The target is a PIN domain-containing protein from Bacteroidota. The site is formed mostly by helices, with a few strand and loop residues, and mixes nonpolar side chains with acidic ones. The binder is a 92-residue minibinder built from helices and strands.

Target sequence: MAKGYLIDTSAVIKYLNGTFPEKSLERLDRILDKESIVSFITEIELQVWNPPNAQDIEIYLQFIMGSTVLGIEESIIQETIRIRKNYNLKLPDALIAATAMVYKLTLVADNDKDFLRVPSLKYLNPKEV

Starting binder sequence: DEDIELFKRKFHEKARERGREIVANIRRVKGPERDYYRLVLIMRAPGDPPVAVNVWVPEDAGDLEEIAEELVEFLVELHEERVRRLEELRRQ

Modelled complex:
């Protein structure tokens, strides 16, 4: 059974800005060399965030255009509701976690505080080698 | 897919010859008149942030090694430009 990764917004930003430790960037290189999968939440958030160098937005747009963007579905809505009720994650995080769980993907993020609280969520922090 | 794996290998080789790492995510896409390789290329060097491009290359465009070399050269130029621009911003 093939496994895949869903990359959270902050992890995408840190990768594209080079602000992760080098070994974390190398791990993301290997993941992205196979495929790039993000939630529609990340597609939105990357375009709302204002990078320090305004010209960098083009790099984010190129990344989005090359990515598989997973949208909203009824199963994701139901899983988001469950996550919100049981673990009180903010809605964007709950939607991203639900997307990863429904698609059976490992969530790649740098947010241990929120995501470790969700049982059954496969979770990888690129800082944790 | 043997052609995709060859193409990815050539990107990795050519980028490393230039002291860079490259992500080369390649898929086939059907078009109305011809088929394409859809390329997501991300190039970086240690200590510097990456550059990224999304490129569509017709499957009949020619030698994959020559195409990879040309795109790597283009990405090196983009990468050098991004690094230079960030250095200018740090001085402000």

Every effect described here rests on how a structure prediction rates the interface, so structures and outcomes alike are computed, not measured. Each design mutates the reference, meaning the best binder so far, and is compared with it.

The first design changes valine 23 to methionine in the starting binder's first strand, where the valine rests against target Asp29 and Leu32. The predicted effect is strongly negative. The mutant cannot be placed on the target with confidence, so its contacts are unknown. One plausible explanation is that the space suits a compact side chain and methionine is too long.

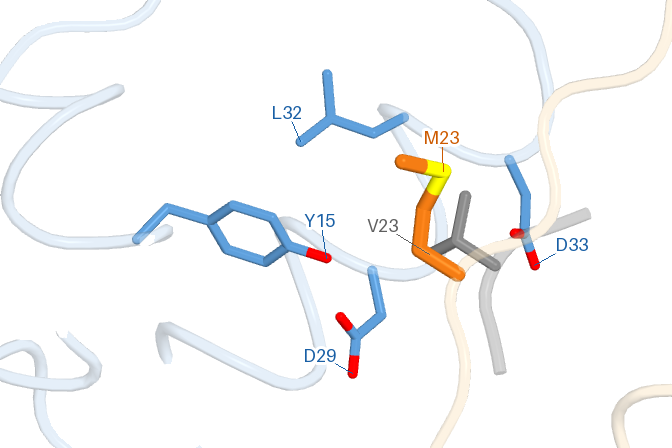
Valine 23 to methionine, with the old side chain in gray, the new one in orange, and target Tyr15, Asp29, Leu32 and Asp33 in blue. In every panel, a dashed line is a polar contact in that particular model; only those that persist from model to model count as bonds in the text.

In the binder's second strand, mutating arginine 38 to phenylalanine replaces a side chain that hydrogen bonds to the backbone of target Met65. This design is far superior by the score and becomes the reference. The ring lies against target Gly66. Binder Asn54 gains a hydrogen bond to the backbone of target Gln62 but stops touching Met65, and binder Asn25 loses its bond to the backbone of target Leu32. Glycine leaves the backbone exposed, and a flat ring probably covers that surface better than a flexible, charged chain.

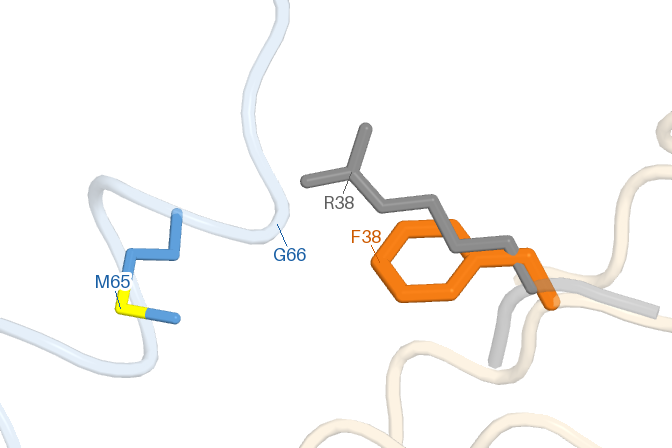
Arginine 38 to phenylalanine, beside target Met65 and Gly66.

With Phe38 in place, the next design changes aspartate 48 to glycine, at a binder loop position that has no consistent contact with the target. Predicted binding is essentially unchanged, and the mutation is not kept. The glycine only grazes target Gly18 and Leu25, while the backbone of binder Gly47 gains a hydrogen bond to target Glu22. A more flexible loop may offset whatever that bond adds.

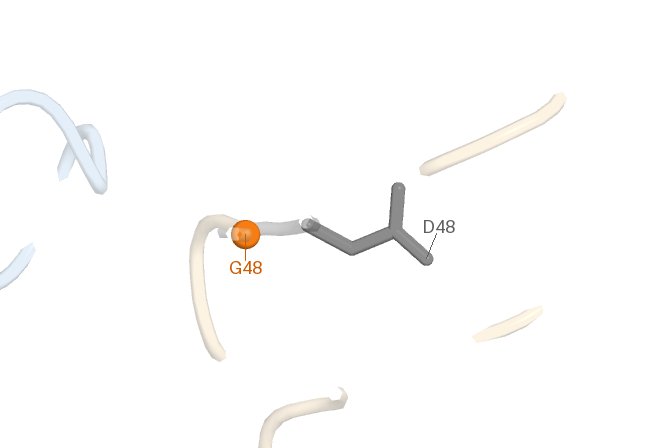
Aspartate 48 to glycine, with no target residue near enough to be drawn.

Mutating isoleucine 42 to arginine alters a second-strand residue that sits against target Tyr15 and Phe63. The result is expected to be a much weaker binder, and no reliable bound arrangement emerges. The likely cause is that a long, charged side chain is forced onto an aromatic patch, where it would shed water with little compensation.

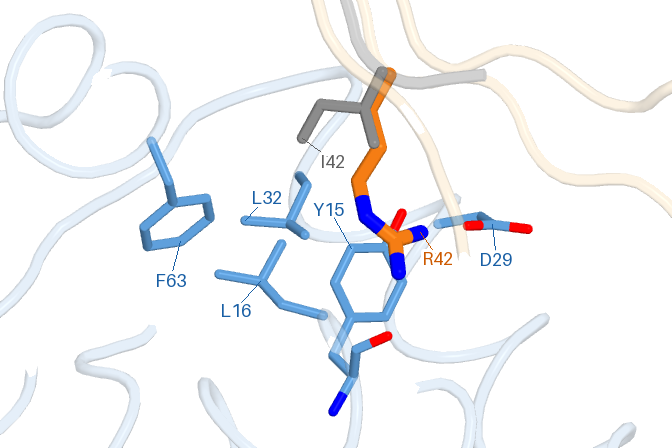
Isoleucine 42 to arginine, overlaid on the reference pose near target Tyr15, Leu32 and Phe63.

Another design combines lysine 8 to valine with arginine 44 to glycine. In the binder's first helix, Lys8 forms a salt bridge with target Asp33 and a hydrogen bond to its backbone. In the second strand, Arg44 pairs with target Glu22 and Asp29 and leans on Leu25. Together the mutations are predicted to weaken binding greatly, leaving the complex too uncertain to read. Removing two positive charges that face acidic residues is a reasonable explanation, though the cost cannot be divided between them.

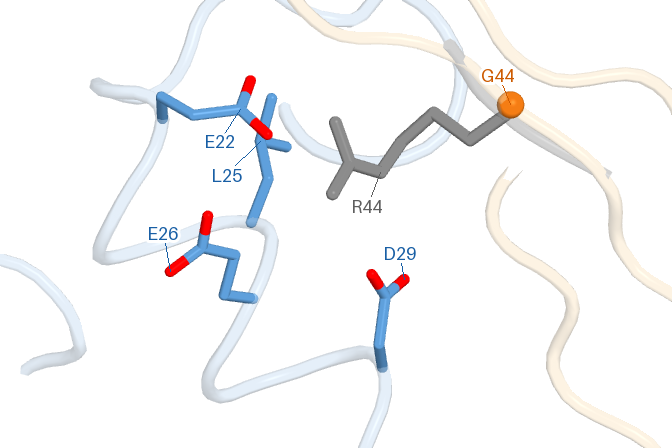
Arginine 44 to glycine, overlaid on the reference pose with target Glu22, Leu25, Glu26 and Asp29.

In the binder loop, proline 46 to lysine is paired with glycine 47 to lysine. The proline rests on target Glu22, which the glycine just brushes. This design is inferior by the score. Both lysines make only glancing contacts, including with target Glu22 and Leu25. Binder Pro50 loses its contact with target Tyr15, and binder Arg85 its hydrogen bond to target Gln55. The added charges find no salt bridge, and replacing proline and glycine may disturb the loop's shape.

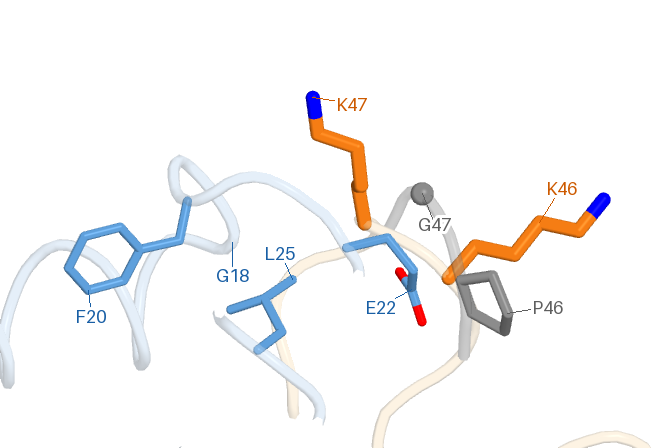
Proline 46 to lysine and glycine 47 to lysine, near target Gly18, Phe20, Glu22 and Leu25.

Changing valine 23 to arginine again replaces the binder side chain that meets target Asp29 and Leu32. The predicted effect is large and negative, with no dependable placement of the binder. Although acidic target residues are close by, arginine probably shares methionine's difficulty of being too long for the space.

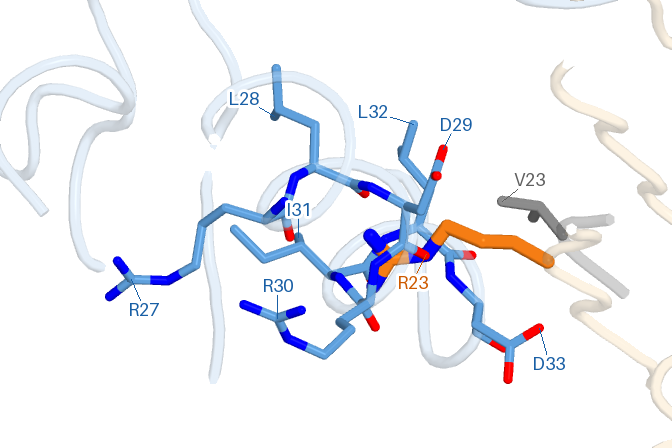
Valine 23 to arginine, overlaid on the reference pose near target Asp29, Leu32 and Asp33.

The next design makes two mutations, valine 23 to isoleucine and arginine 44 to histidine. The valine touches target Asp29 and Leu32, and the arginine bridges target Glu22 and Asp29 while lying on Leu25. By the score, the pair is far inferior to the reference, and its contacts cannot be assigned. Histidine is shorter than arginine and mostly neutral, so it is unlikely to keep both salt bridges. Isoleucine may also crowd its site, and either change could be responsible.

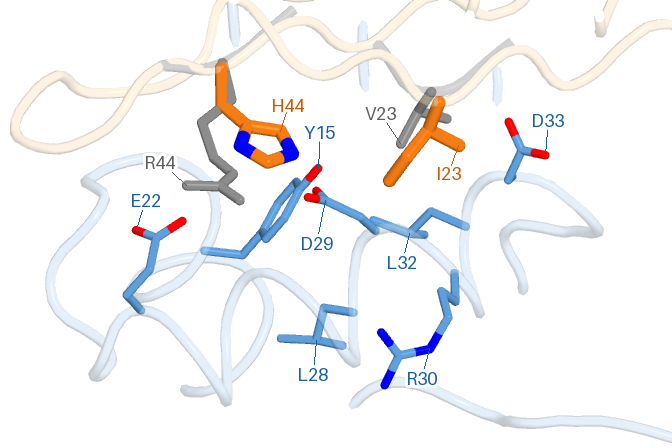
Valine 23 to isoleucine and arginine 44 to histidine, overlaid on the reference pose near target Glu22, Asp29 and Leu32.

Phenylalanine 38 to valine is then combined with arginine 44 to histidine, replacing both the ring over target Gly66 and the partner of target Glu22 and Asp29. Binding is predicted to weaken sharply, and the binder has no well-defined position. Reduced surface coverage and lost charge pairing could both contribute. Every design that replaces binder Arg44 fares badly, which suggests it matters, but each carries a second mutation.

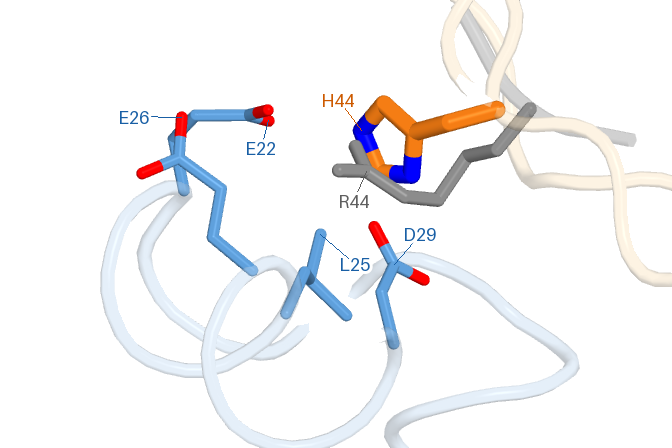
Arginine 44 to histidine, overlaid on the reference pose with target Glu22, Leu25, Glu26 and Asp29.

Mutating proline 49 to glutamine changes a binder loop residue that lies against target Asn17. This design is expected to be a far weaker binder. The prediction gives no trustworthy picture of the glutamine's contacts. Because proline restricts the backbone, it may hold the loop in a shape that fits the target, in addition to supplying a contact of its own.

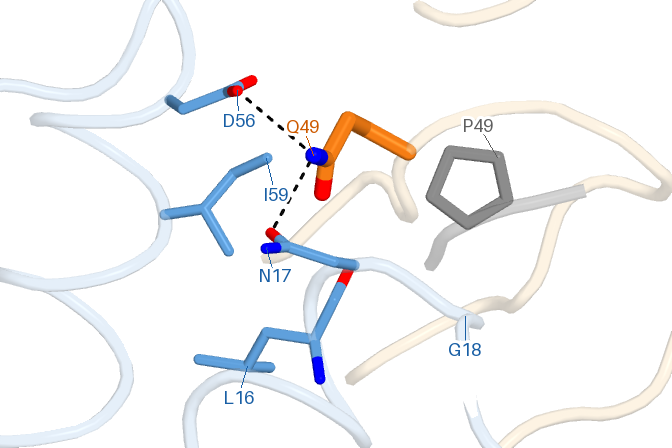
Proline 49 to glutamine, near target Leu16, Asn17, Gly18, Asp56 and Ile59.

One position along, proline 50 to leucine replaces a ring that touches target Tyr15 and Leu16. The predicted effect is negative. Leucine contacts target Leu16 and Ile59, and binder Asn25 regains its bond to the backbone of target Leu32. However, binder Ile42 parts from target Phe63, binder Pro49 from target Asn17, and binder Arg82 from the backbone of target Leu16. The larger side chain seems to make room for itself at its neighbors' expense.

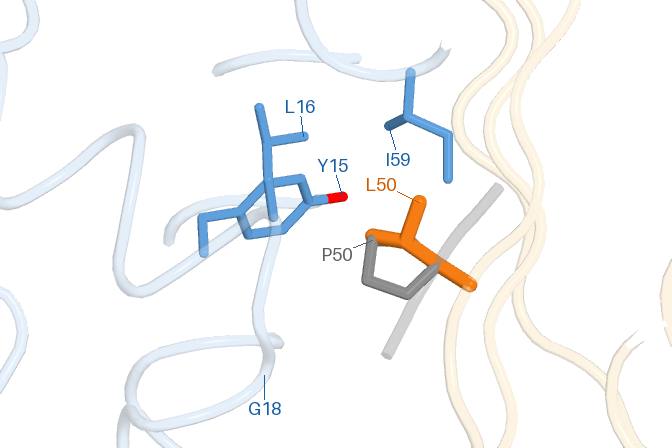
Proline 50 to leucine, with target Tyr15, Leu16, Gly18 and Ile59.

Back in the binder's second strand, valine 40 to leucine lengthens a side chain that sits on target Gly66. The mutation is predicted to strengthen binding, and this design, carrying Phe38 and Leu40, becomes the reference. Leucine keeps the old contact and also reaches target Phe63. Binder Asn25 hydrogen bonds to the backbone of target Leu32, binder Arg27 bonds to target Thr68, and binder Asn54 again touches target Met65. The extra reach probably fills a nonpolar gap and helps the sheet settle.

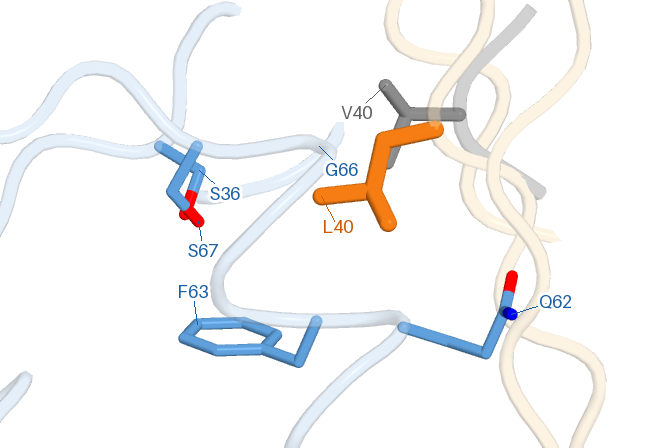
Valine 40 to leucine, near target Ser36, Phe63 and Gly66.

The following design pairs leucine 40 to isoleucine with proline 49 to serine. The leucine spans target Phe63 and Gly66, and the proline meets target Asn17. The combination is greatly inferior by the score. Isoleucine retains only target Gly66, while serine hydrogen bonds to target Asp56. Binder Ile42 also loses target Phe63, binder Lys8 its salt bridge to target Asp33, and binder Arg27 its bond to target Thr68. New packing against target Tyr15 and Ile59 apparently does not compensate. Isoleucine's different branching, a looser loop, or both may be at fault.

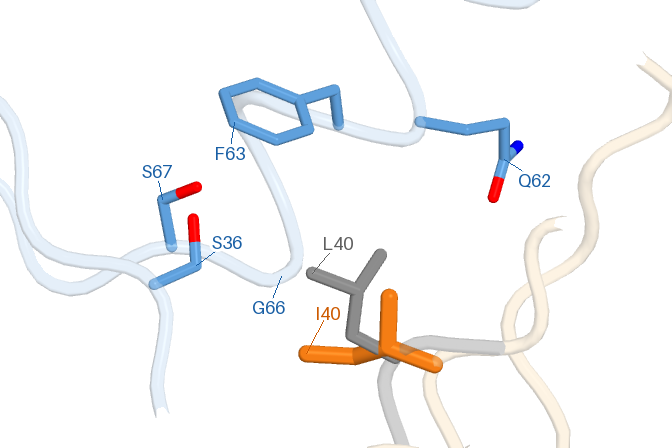
Leucine 40 to isoleucine, near target Ser36, Phe63 and Gly66.

In the binder's third strand, alanine 52 to valine enlarges a residue that only skims target Ile59, Gln62 and Phe63. The predicted effect is neutral, so the reference keeps alanine. Valine makes fuller contact with target Ile59 and Gln62, but binder Leu40 loses target Phe63. Binder Arg44 packs against target Asp29, which the like-charged binder Glu21 also approaches. The gains and losses may roughly cancel.

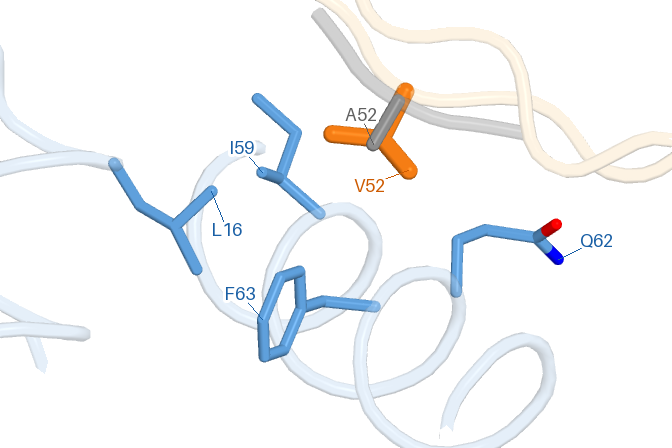
Alanine 52 to valine, with target Leu16, Ile59, Gln62 and Phe63.

Aspartate 48 to glycine now appears together with proline 50 to alanine. In the reference, the aspartate has no lasting target contact and the proline rests on target Leu16. This design is expected to be a stronger binder, and both mutations pass into the new reference. Alanine still touches target Leu16 and adds a hydrogen bond between their backbones, while the glycine makes only faint contacts. Binder Gly47 bonds through its backbone to target Glu22 and binder Arg82 bonds to target Asn17, although binder Glu21 sits near target Asp29.

Unlike proline, alanine has a backbone NH to donate, and it lacks the bulk of the leucine tried here earlier. That may explain the gain, since the glycine mutation alone is neutral in an earlier reference. Alanine is not tested alone, however, and may need the flexibility that glycine provides.

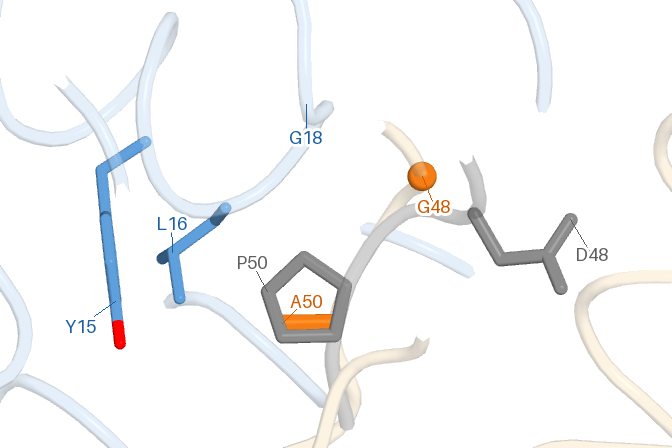
Aspartate 48 to glycine and proline 50 to alanine, beside target Tyr15, Leu16 and Gly18.

On this reference, isoleucine 42 to arginine is tried again, with the isoleucine still seated on target Tyr15 and Phe63. The predicted effect is once more strongly negative, and no credible complex results. The changes at binder positions 40, 48 and 50 do not appear to make a charge on this aromatic patch tolerable.

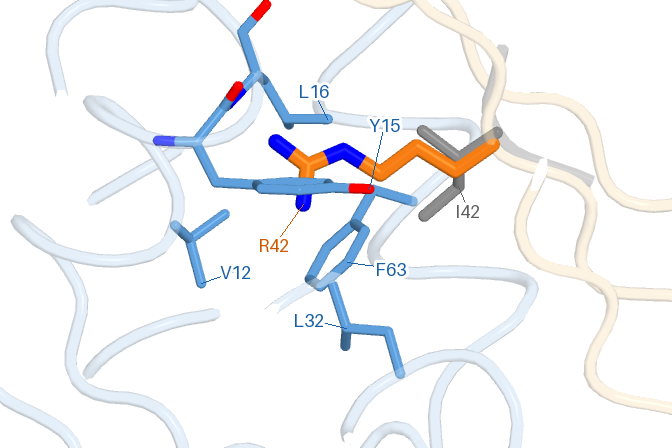
Isoleucine 42 to arginine, overlaid on the reference pose with target Val12, Tyr15, Leu16, Leu32 and Phe63.

Mutating isoleucine 22 to methionine changes a residue in the binder's first strand that has only marginal contact with target Asp33. The design is about level with the reference by the score and is not carried forward. Methionine makes the same slight contact, which suggests that neither side chain contributes much to the interface.

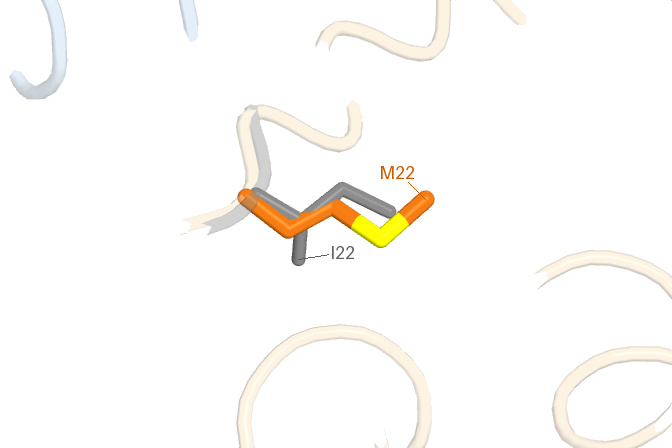
Isoleucine 22 to methionine, with no target residue close enough to be shown.

The best design overall carries arginine 38 to phenylalanine, valine 40 to leucine, aspartate 48 to glycine and proline 50 to alanine. It is expected to be a far stronger binder than the start, and its interface is predicted with confidence.

Best binder sequence: DEDIELFKRKFHEKARERGREIVANIRRVKGPERDYYFLLLIMRAPGGPAVAVNVWVPEDAGDLEEIAEELVEFLVELHEERVRRLEELRRQ

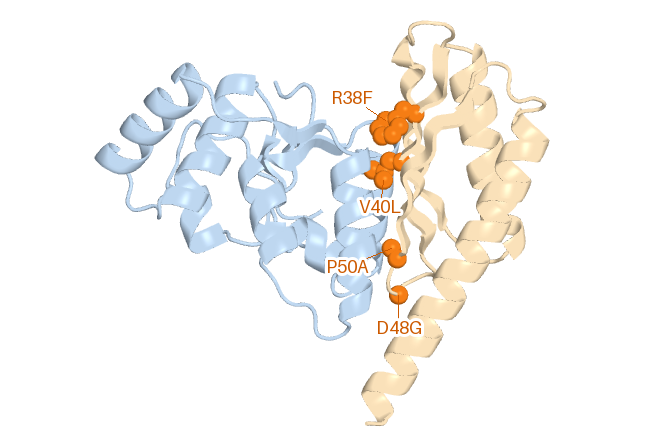
The whole complex, with the target in pale blue, the binder in pale orange, and side chains that differ from the start as orange spheres.

Against this target, the predictions favor a closely fitted nonpolar face on the binder's sheet. That means an aromatic ring at position 38 over target Gly66, a leucine at 40 reaching target Phe63, an isoleucine at 42 on target Tyr15 and Phe63, and a compact valine at 23 against target Asp29 and Leu32. In the binder loop, they favor proline at 49, flanked by glycine at 48 and alanine at 50, with the backbone bonding to target Leu16.

Around this face, the favored designs keep polar partners for the target's acidic residues: binder Lys8 and His12 for target Asp33, binder Arg44 for target Glu22 and Asp29, and binder Arg82 for target Asp56, although none is tested alone. The substitutions tried at binder positions 22 and 52 make little difference. The predictions argue against long side chains at 23, arginine at 42, leucine at 50, paired lysines at 46 and 47, loss of Pro49, and combinations that remove Arg44.